# Mutating a nanobody against MoaE

The target is molybdenum cofactor biosynthesis protein MoaE: METPSQTRYTVALGPEPLHAAALSERVRADDCGAVVTMAGVVRDTSDDGRSVTGMEYEAYREMALRELEAIAREALRRWPACNIAMAHRVGTLRVGEASVVVAVGAPHRAEAFDACEYCIDELKARVEVWKREHYADGGDPRWLENRAGHP

The starting nanobody, numbered sequentially along its chain, is: EVQLQASGGGLVQAGGSLRLSCAASGRTPGYNVMAWFRQAPGKEREFVTAINLIFLSTSYTDSVKGRFTISRDNAKNTVYLEMNSLKPEDTAVYYCATGNRPGGRSPLTPGDVYYWGQGTQVTVSS

Folding the sequences together gives this model.
Amino acid sequence: METPSQTRYTVALGPEPLHAAALSERVRADDCGAVVTMAGVVRDTSDDGRSVTGMEYEAYREMALRELEAIAREALRRWPACNIAMAHRVGTLRVGEASVVVAVGAPHRAEAFDACEYCIDELKARVEVWKREHYADGGDPRWLENRAGHP
Amino acid sequence: EVQLQASGGGLVQAGGSLRLSCAASGRTPGYNVMAWFRQAPGKEREFVTAINLIFLSTSYTDSVKGRFTISRDNAKNTVYLEMNSLKPEDTAVYYCATGNRPGGRSPLTPGDVYYWGQGTQVTVSS
Repeated sequence: METPSQTRYTVALGPEPLHAAALSERVRADDCGAVVTMAGVVRDTSDDGRSVTGMEYEAYREMALRELEAIAREALRRWPACNIAMAHRVGTLRVGEASVVVAVGAPHRAEAFDACEYCIDELKARVEVWKREHYADGGDPRWLENRAGHP
Repeated sequence: EVQLQASGGGLVQAGGSLRLSCAASGRTPGYNVMAWFRQAPGKEREFVTAINLIFLSTSYTDSVKGRFTISRDNAKNTVYLEMNSLKPEDTAVYYCATGNRPGGRSPLTPGDVYYWGQGTQVTVSS
């Protein structure tokens, strides 16, 4: 159990709605002059132009949580003055709901932006999450690796 | 390191009310759950209630559901326990605790706790 070393980050995975403001509050500190929060939100359009009505996310829970924690620790080795919170939602989401939120508190905005970008980019590349789009035209839902859409 | 300061305990007659508070200091992102446990004389420490700071969900042990309410003040990094309709069996030392639950609603066990506060005594007389 990793207890004393976890003073600067938290990670979470669950079916409950995500609240970007809650993650922002977790990373606030008196020694942090900047907070950057990124929310990935379900859009009403797929990359191939189809109208989307919803999104379903699945994850290998234990592996996903280990990767989220690893990413946070990596970021803190590079930017040790940051505070980091990351959460991913699973289950069925509607258009407009957040699937992922990453928040970083840092002494200055450059670190906050850099660490937040690192965390979301690594999350998209490494965390074992799959998504399935639901379409307005009634076409069959398609399972996609979350990583497939990453730049 | 997180430091937890619990206060608000006291002596109250059965049917009465008390409000406990727990202020947390130190690095707040190191935990995502704040909870109350209690320990009666001769018994093991038991879970009472928790609030998840990411998902904003709450959980309660069955014996207090409907009588106790956990809430928080984000600006002060403080959680509260409103205890109503108190019974003699609620007599215990109440402990504030922090821990990490990746999911939103699971109760904590004592083994899941990262940091314990000092307890505050609640005594309910008949």

All structures and binding effects described here are computed predictions, and none has been measured.

1. The first step makes F55I in CDR2 and G104R in CDR3, and the variant greatly underperforms the starting design in silico. In that parent, the F55 ring lies against target A12, L13, G14, E16 and L18, while the G104 backbone hydrogen-bonds to target E16. The variant cannot be placed reliably on the target. Isoleucine may cover the broad patch less well than a ring, but the arginine could also contribute. The starting design remains the parent.

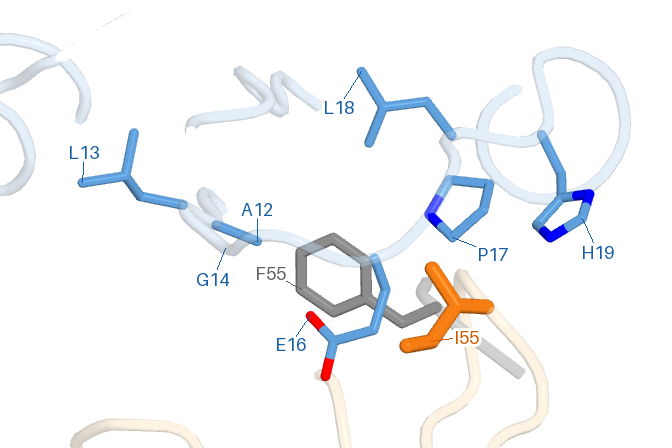
F55I, overlaid on the parent's pose near target A12, L13, G14, E16 and L18, with the old side chain gray, the new one orange and target residues blue. These views use one predicted model apiece and draw its polar contacts as dashes; only those that persist from model to model count as bonds in the text.

2. Y31S in CDR1 with P102L in CDR3 is predicted to diminish binding. Serine preserves the backbone hydrogen bond from position 31 to target R26. Leucine, like proline, touches target L65, but the main-chain hydrogen bond from position 102 to target L13 disappears. Proline's ring may help shape the loop beside this target strand, although the loss of tyrosine cannot be assessed separately. Neither mutation is kept.

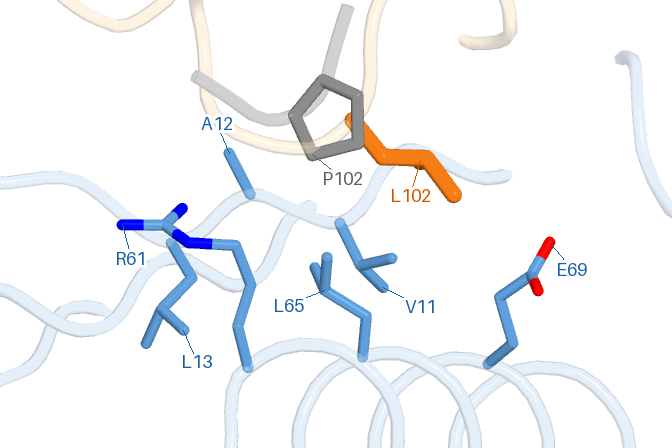
P102L beside target V11, A12, L13, R61 and L65.

3. Together, P29F, L56P and Y114D are expected to reduce affinity sharply. In the parent, P29 in CDR1 nestles against target T7, R8 and N83, L56 in CDR2 meets target H19 and A22, and Y114 in CDR3 hydrogen-bonds to target Q6. With all three loops altered, no dependable binding arrangement emerges. Removing one proline and introducing another may disturb loop shapes, but the cause is unresolved. The parent stands.

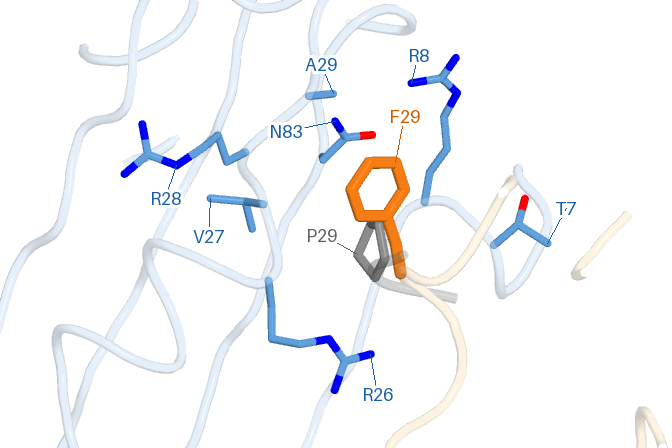
P29F near target T7, R8, R26 and N83.

4. The CDR2 pair L53D and I54A is predicted to be very harmful. Both original side chains rest against R26 on a target helix, and I54 also reaches target L23. The variant's position is too uncertain to assign new contacts. A charged aspartate and a small alanine plausibly offer too little nonpolar surface to the target's leucine and the hydrocarbon stem of its arginine. Both mutations are dropped.

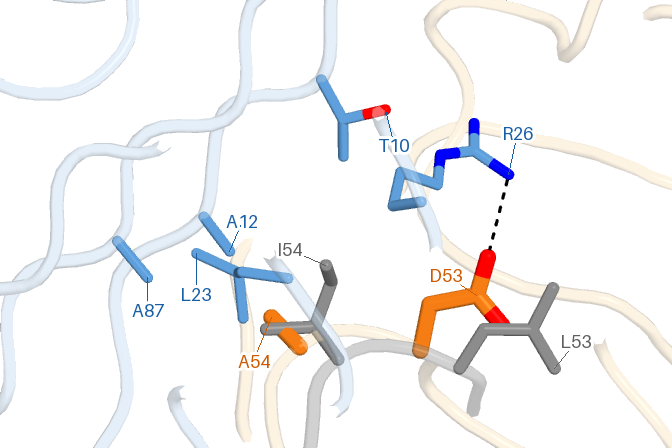
L53D and I54A with target A12, L23 and R26.

5. With T28Q and F55M, the nanobody underperforms its parent in silico. Glutamine retains the backbone hydrogen bond from position 28 to target R26. Methionine covers much of the phenylalanine's patch but misses target L13. Nearby, binder L56 loses target A22 as binder S57 gains target E16. A flexible chain may fill this site less well than a flat ring, and the parent is unchanged.

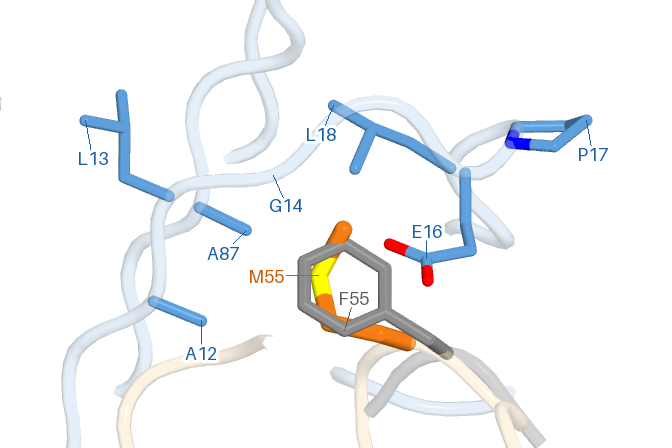
F55M among target A12, L13, G14, E16 and L18.

6. G104F and Y115W, both in CDR3, are predicted to be harmless, leaving binding about the same. Position 104 trades a backbone hydrogen bond to target E16 for contact with target P15 and R61. Tryptophan settles against target T7, which tyrosine only grazes, while binder R27 approaches the similarly charged target R28. These gains and costs may cancel, and the mutations are not carried forward.

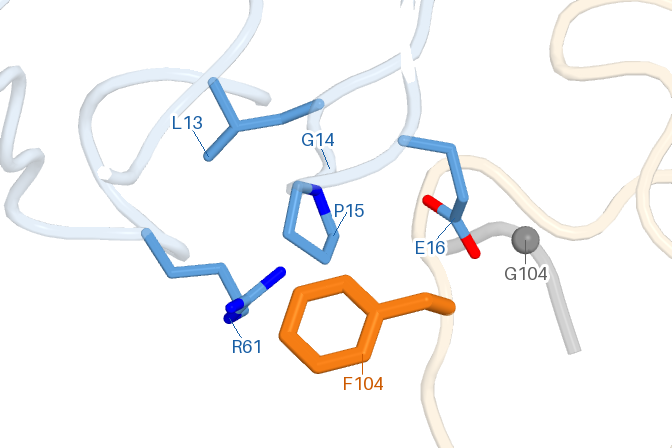
G104F near target P15, E16 and R61.

7. The CDR3 mutations P102K and R105Y are predicted to boost binding. Lysine gives up proline's contacts with target L13 and L65 and finds no lasting partner. Tyrosine exchanges a salt bridge to target E16 for contact with target P15. Aromatic rings often sit well against proline, making tyrosine the likelier source of the gain, though this step does not isolate it. The double mutant becomes the parent.

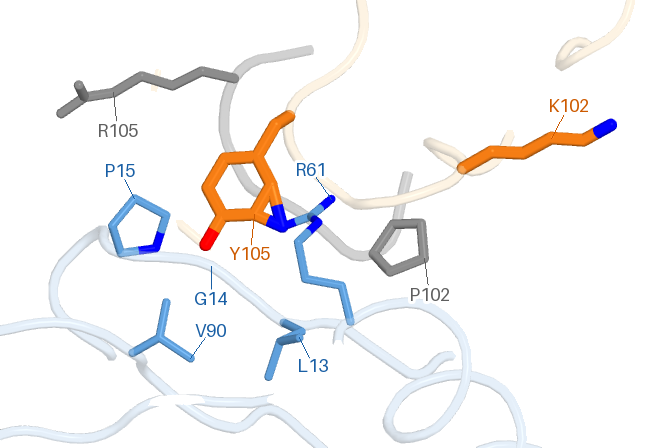
P102K and R105Y, with the old binder overlaid on the new pose near target L13, P15, R61 and V90.

8. Combining P29L, the reversion K102P and G103D is expected to enhance affinity. Leucine keeps contact with target R8, Y9 and N83, extends to T10 and R26, and forms a main-chain hydrogen bond with target T7. The restored P102 recovers target L13 and L65. Aspartate replaces glycine's backbone hydrogen bond to target R61 with a salt bridge and also touches L65. Broader packing and paired charges may outweigh the losses, which include the hydrogen bond from binder N32 to target T10. All three mutations enter the parent.

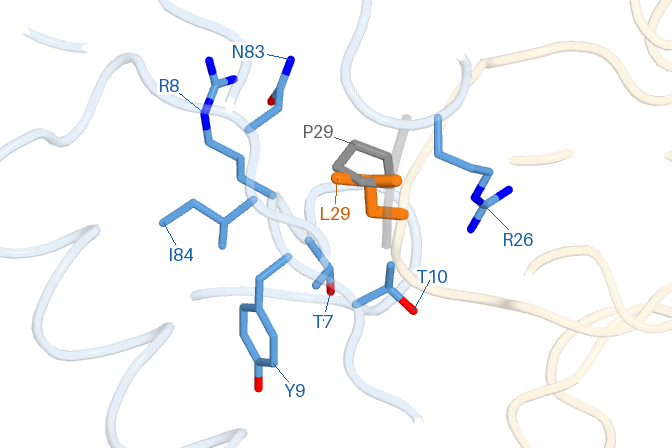
P29L beside target T7, R8, Y9, T10, R26 and N83.

9. I54L and L56F in CDR2 are predicted to diminish binding severely. Position 54 shifts from target A12 to T10, L23 and R26, while phenylalanine retains leucine's partners, target H19 and A22. Elsewhere, backbone hydrogen bonds vanish between binder F55 and target H19 and between binder G104 and target L13. Both replacements remain hydrophobic, so their shapes may be unsettling the wider fit. The parent is retained.

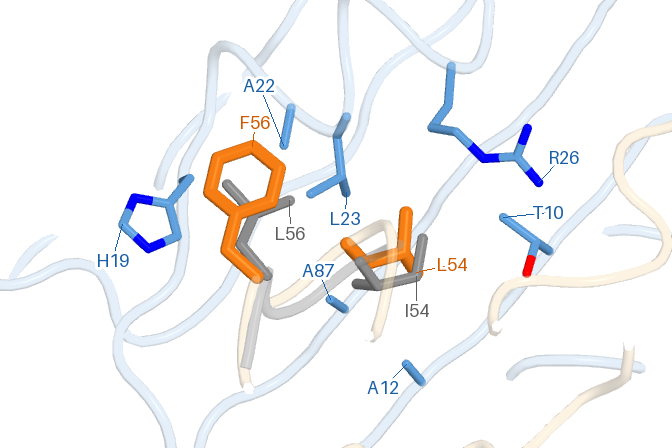
I54L and L56F near target A12, H19, A22, L23 and R26.

10. A variant carrying L29F, L53F and L56M underperforms in silico by a wide margin. F29 keeps target R8 and N83 but loses leucine's contacts with Y9 and T10 and its main-chain bond to T7. F53 leaves target R26 and only brushes A22, whereas M56 preserves contact with target H19 and A22. The rings may be too bulky for sites that accommodate leucine. None of these mutations is adopted.

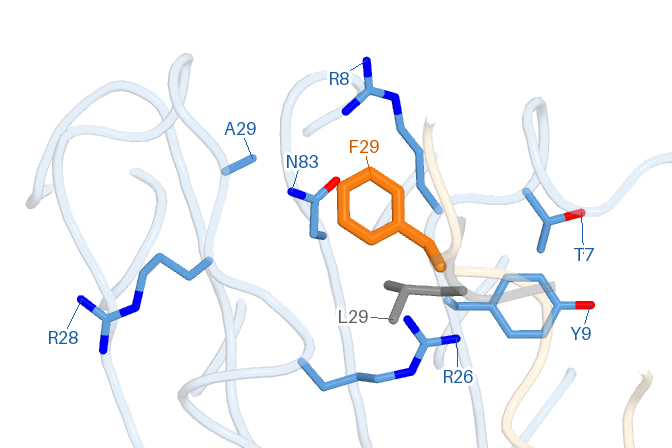
L29F with target T7, R8, Y9, R26 and N83.

11. Pairing I54Y with F55T is expected to reduce affinity greatly. The parent's I54 touches target A12, and its F55 spans the patch from target A12 to L18, with a backbone hydrogen bond to target H19. The variant yields no trustworthy model of the complex. Threonine is probably too small and polar to replace the ring, and an aromatic residue next door does not appear to compensate. The pair is discarded.

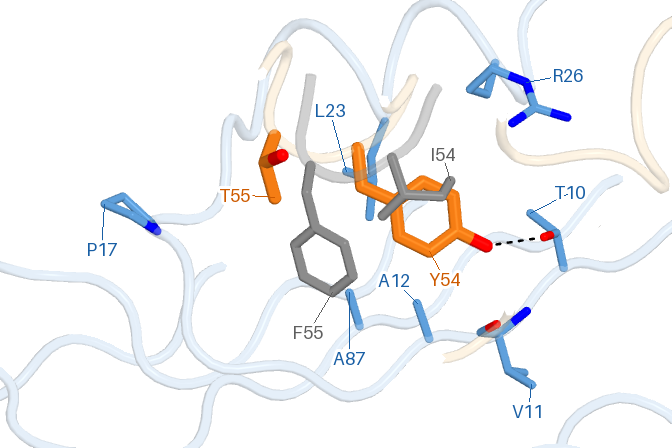
I54Y and F55T near target T10, A12, P17, L23 and R26.

12. Y31A together with L53D is predicted to be harmful. Alanine maintains the backbone hydrogen bond to target R26, and aspartate turns leucine's nonpolar contact with that arginine into a salt bridge. Binder L29, however, loses its hold on target T7 and T10. The new charge pair may not repay the cost of stripping water from aspartate, or the tyrosine may help support CDR1. The parent stays as it is.

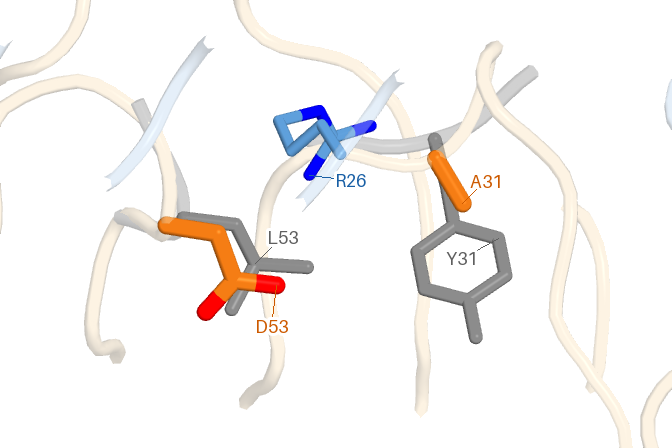
L53D and Y31A with target R26.

13. When I54A is joined by F55D, the design underperforms heavily in silico. The parent's side chains meet at target A12, with F55 also covering target L13, G14, E16 and L18. No reliable placement is found for the variant. Both mutations remove hydrophobic surface, and aspartate would bring a negative charge close to target E16, so lost packing and repulsion are plausible causes. Neither is retained.

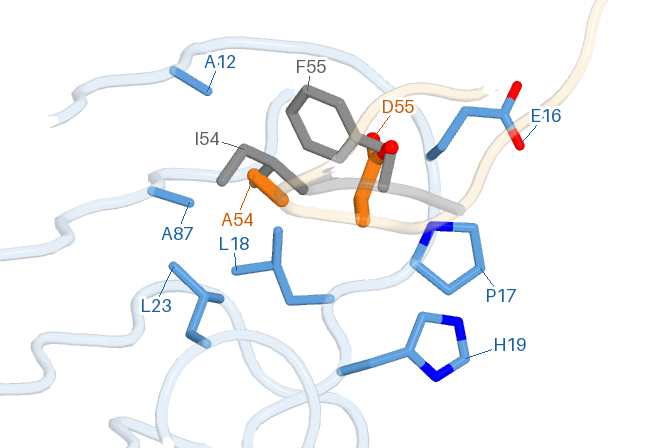
F55D and I54A beside target A12, E16, L18 and L23.

14. L56T and P102V are predicted to diminish binding. The shorter threonine still reaches target H19 but no longer A22. Valine reproduces proline's main-chain bond to target L13 and contact with L65, yet binder D103 loses target L65, and binder F55 loses its hydrogen bond to target H19. Either mutation may act partly by displacing its neighbor, and both are set aside.

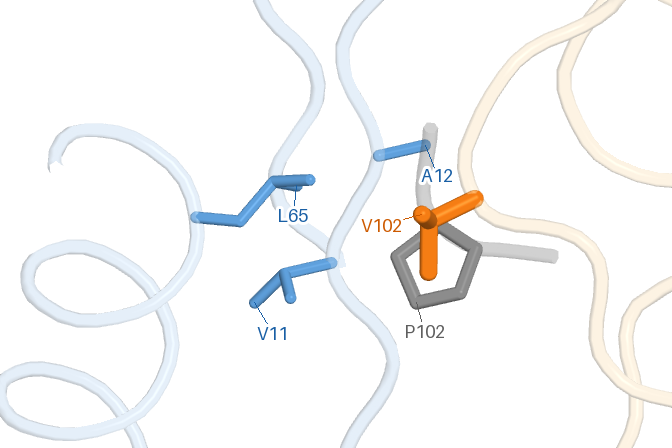
P102V near target V11, A12 and L65.

15. With D112H and Y114A in CDR3, the nanobody outperforms its parent in silico. Neither residue at position 112 has a persistent target partner, and alanine removes tyrosine's contact with target P4. Farther away, binder I54 regains target L23, while CDR1 trades contacts with target S5 and a main-chain bond to T7 for packing against T7 and a backbone bond to R26. The contacts at the mutated sites do not explain the gain. This variant becomes the parent.

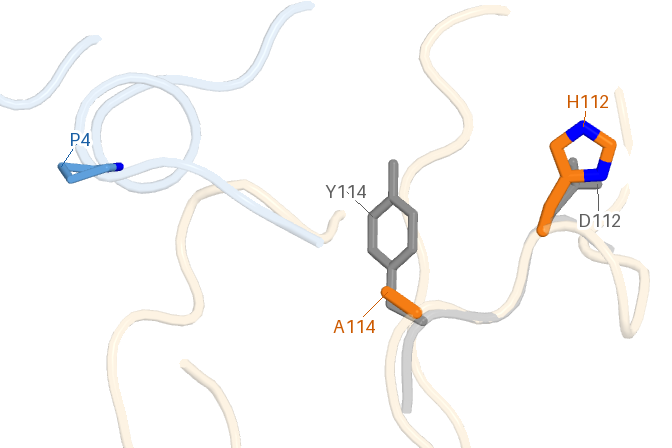
Y114A and D112H with target P4.

16. F55Y combined with P102V is expected to reduce affinity. Tyrosine keeps target A12, E16 and L18, but hydrogen-bonds to the backbone of target L13 and G14 where phenylalanine simply rests against them. Valine retains target L13 and L65 while losing V11, and binder G104 loses its main-chain bond to target L13. The new polar contacts apparently fail to offset the losses, though the blame cannot be divided between the mutations. Both are rejected.

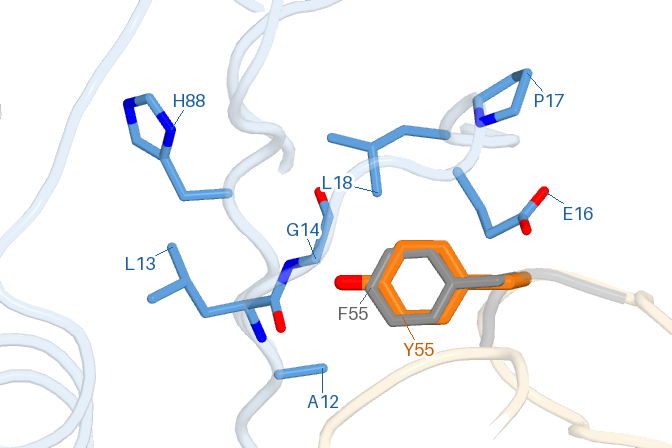
F55Y among target A12, L13, G14, E16 and L18.

17. Y31T, D103F and Y105R together are predicted to be strongly harmful. Threonine preserves the backbone bond to target R26. Phenylalanine lies against target L13 and R61 but sacrifices aspartate's salt bridge to R61. Arginine touches target P15 and E16, whereas tyrosine covers P15, R61 and V90. Losing both the charge pair and the tyrosine's packing around target R61 is a likely explanation. The parent is kept.

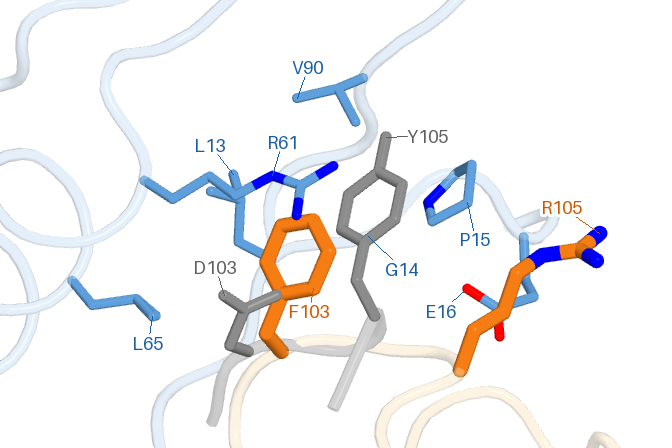
D103F and Y105R near target L13, P15, E16, R61 and V90.

18. The variant with Y31R and Y105T underperforms in silico. R31 loses the backbone hydrogen bond to target R26 and makes only glancing contact, perhaps because both residues are positive. T105 still meets target P15 but falls short of R61 and V90, suggesting that the ring's reach is useful. Neither mutation is carried forward.

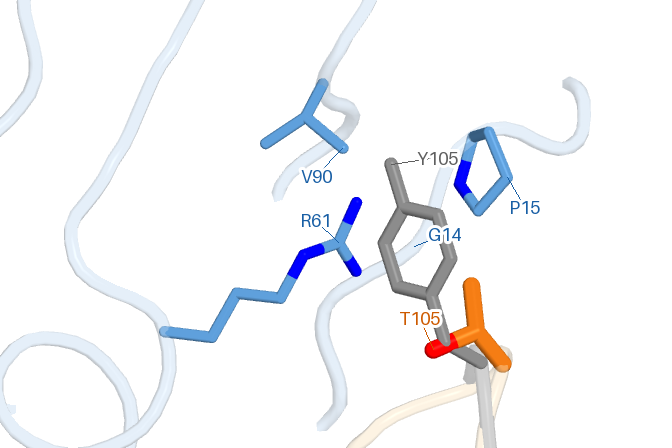
Y105T beside target G14, P15, R61 and V90.

The best design is the parent produced in step 15, which carries P29L, G103D, R105Y, D112H and Y114A. It greatly outperforms the starting nanobody in silico, and its interface is modelled with confidence.

Its sequence is: EVQLQASGGGLVQAGGSLRLSCAASGRTLGYNVMAWFRQAPGKEREFVTAINLIFLSTSYTDSVKGRFTISRDNAKNTVYLEMNSLKPEDTAVYYCATGNRPDGYSPLTPGHVAYWGQGTQVTVSS

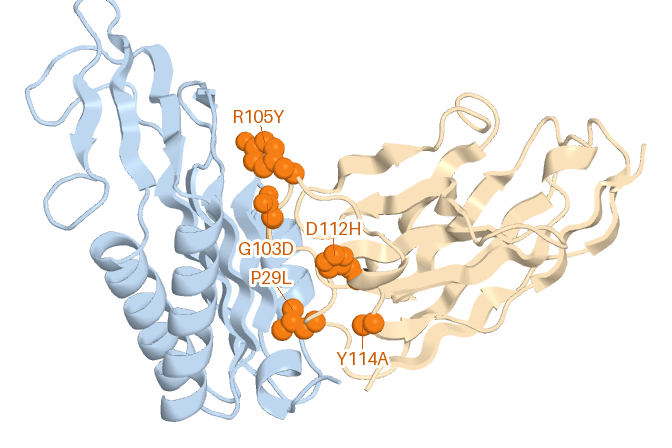
The final complex, with the target pale blue, the binder pale orange and side chains that differ from the start shown as orange spheres.

Against this face of MoaE, the predictions favor a hydrophobic CDR2 with a particular shape. Binder F55 covers target A12, L13, G14, E16 and L18, and every variant replacing it underperforms in silico, although each also carries another mutation. Around it, the preferred side chains are aliphatic: L53 against target R26, I54 against target A12 and L23, and L56 against target H19. In CDR1, the predictions favor leucine at 29, reaching target R8, Y9, T10, R26 and N83, and retention of Y31, whose backbone bonds to target R26.

In CDR3, the favored arrangement has P102 and G104 bonding to the backbone of target L13, an acidic residue at 103 facing target R61, and an aromatic residue at 105 spanning target P15, R61 and V90. Binder positions 112 and 114 need no direct contact. The predictions argue against small or polar replacements in the CDR2 cluster, extra aromatic bulk at 29, 53, 54 or 56, and a positive side chain at 31 beside target R26. Because the mutations come in groups, each of these preferences for a single position remains an inference.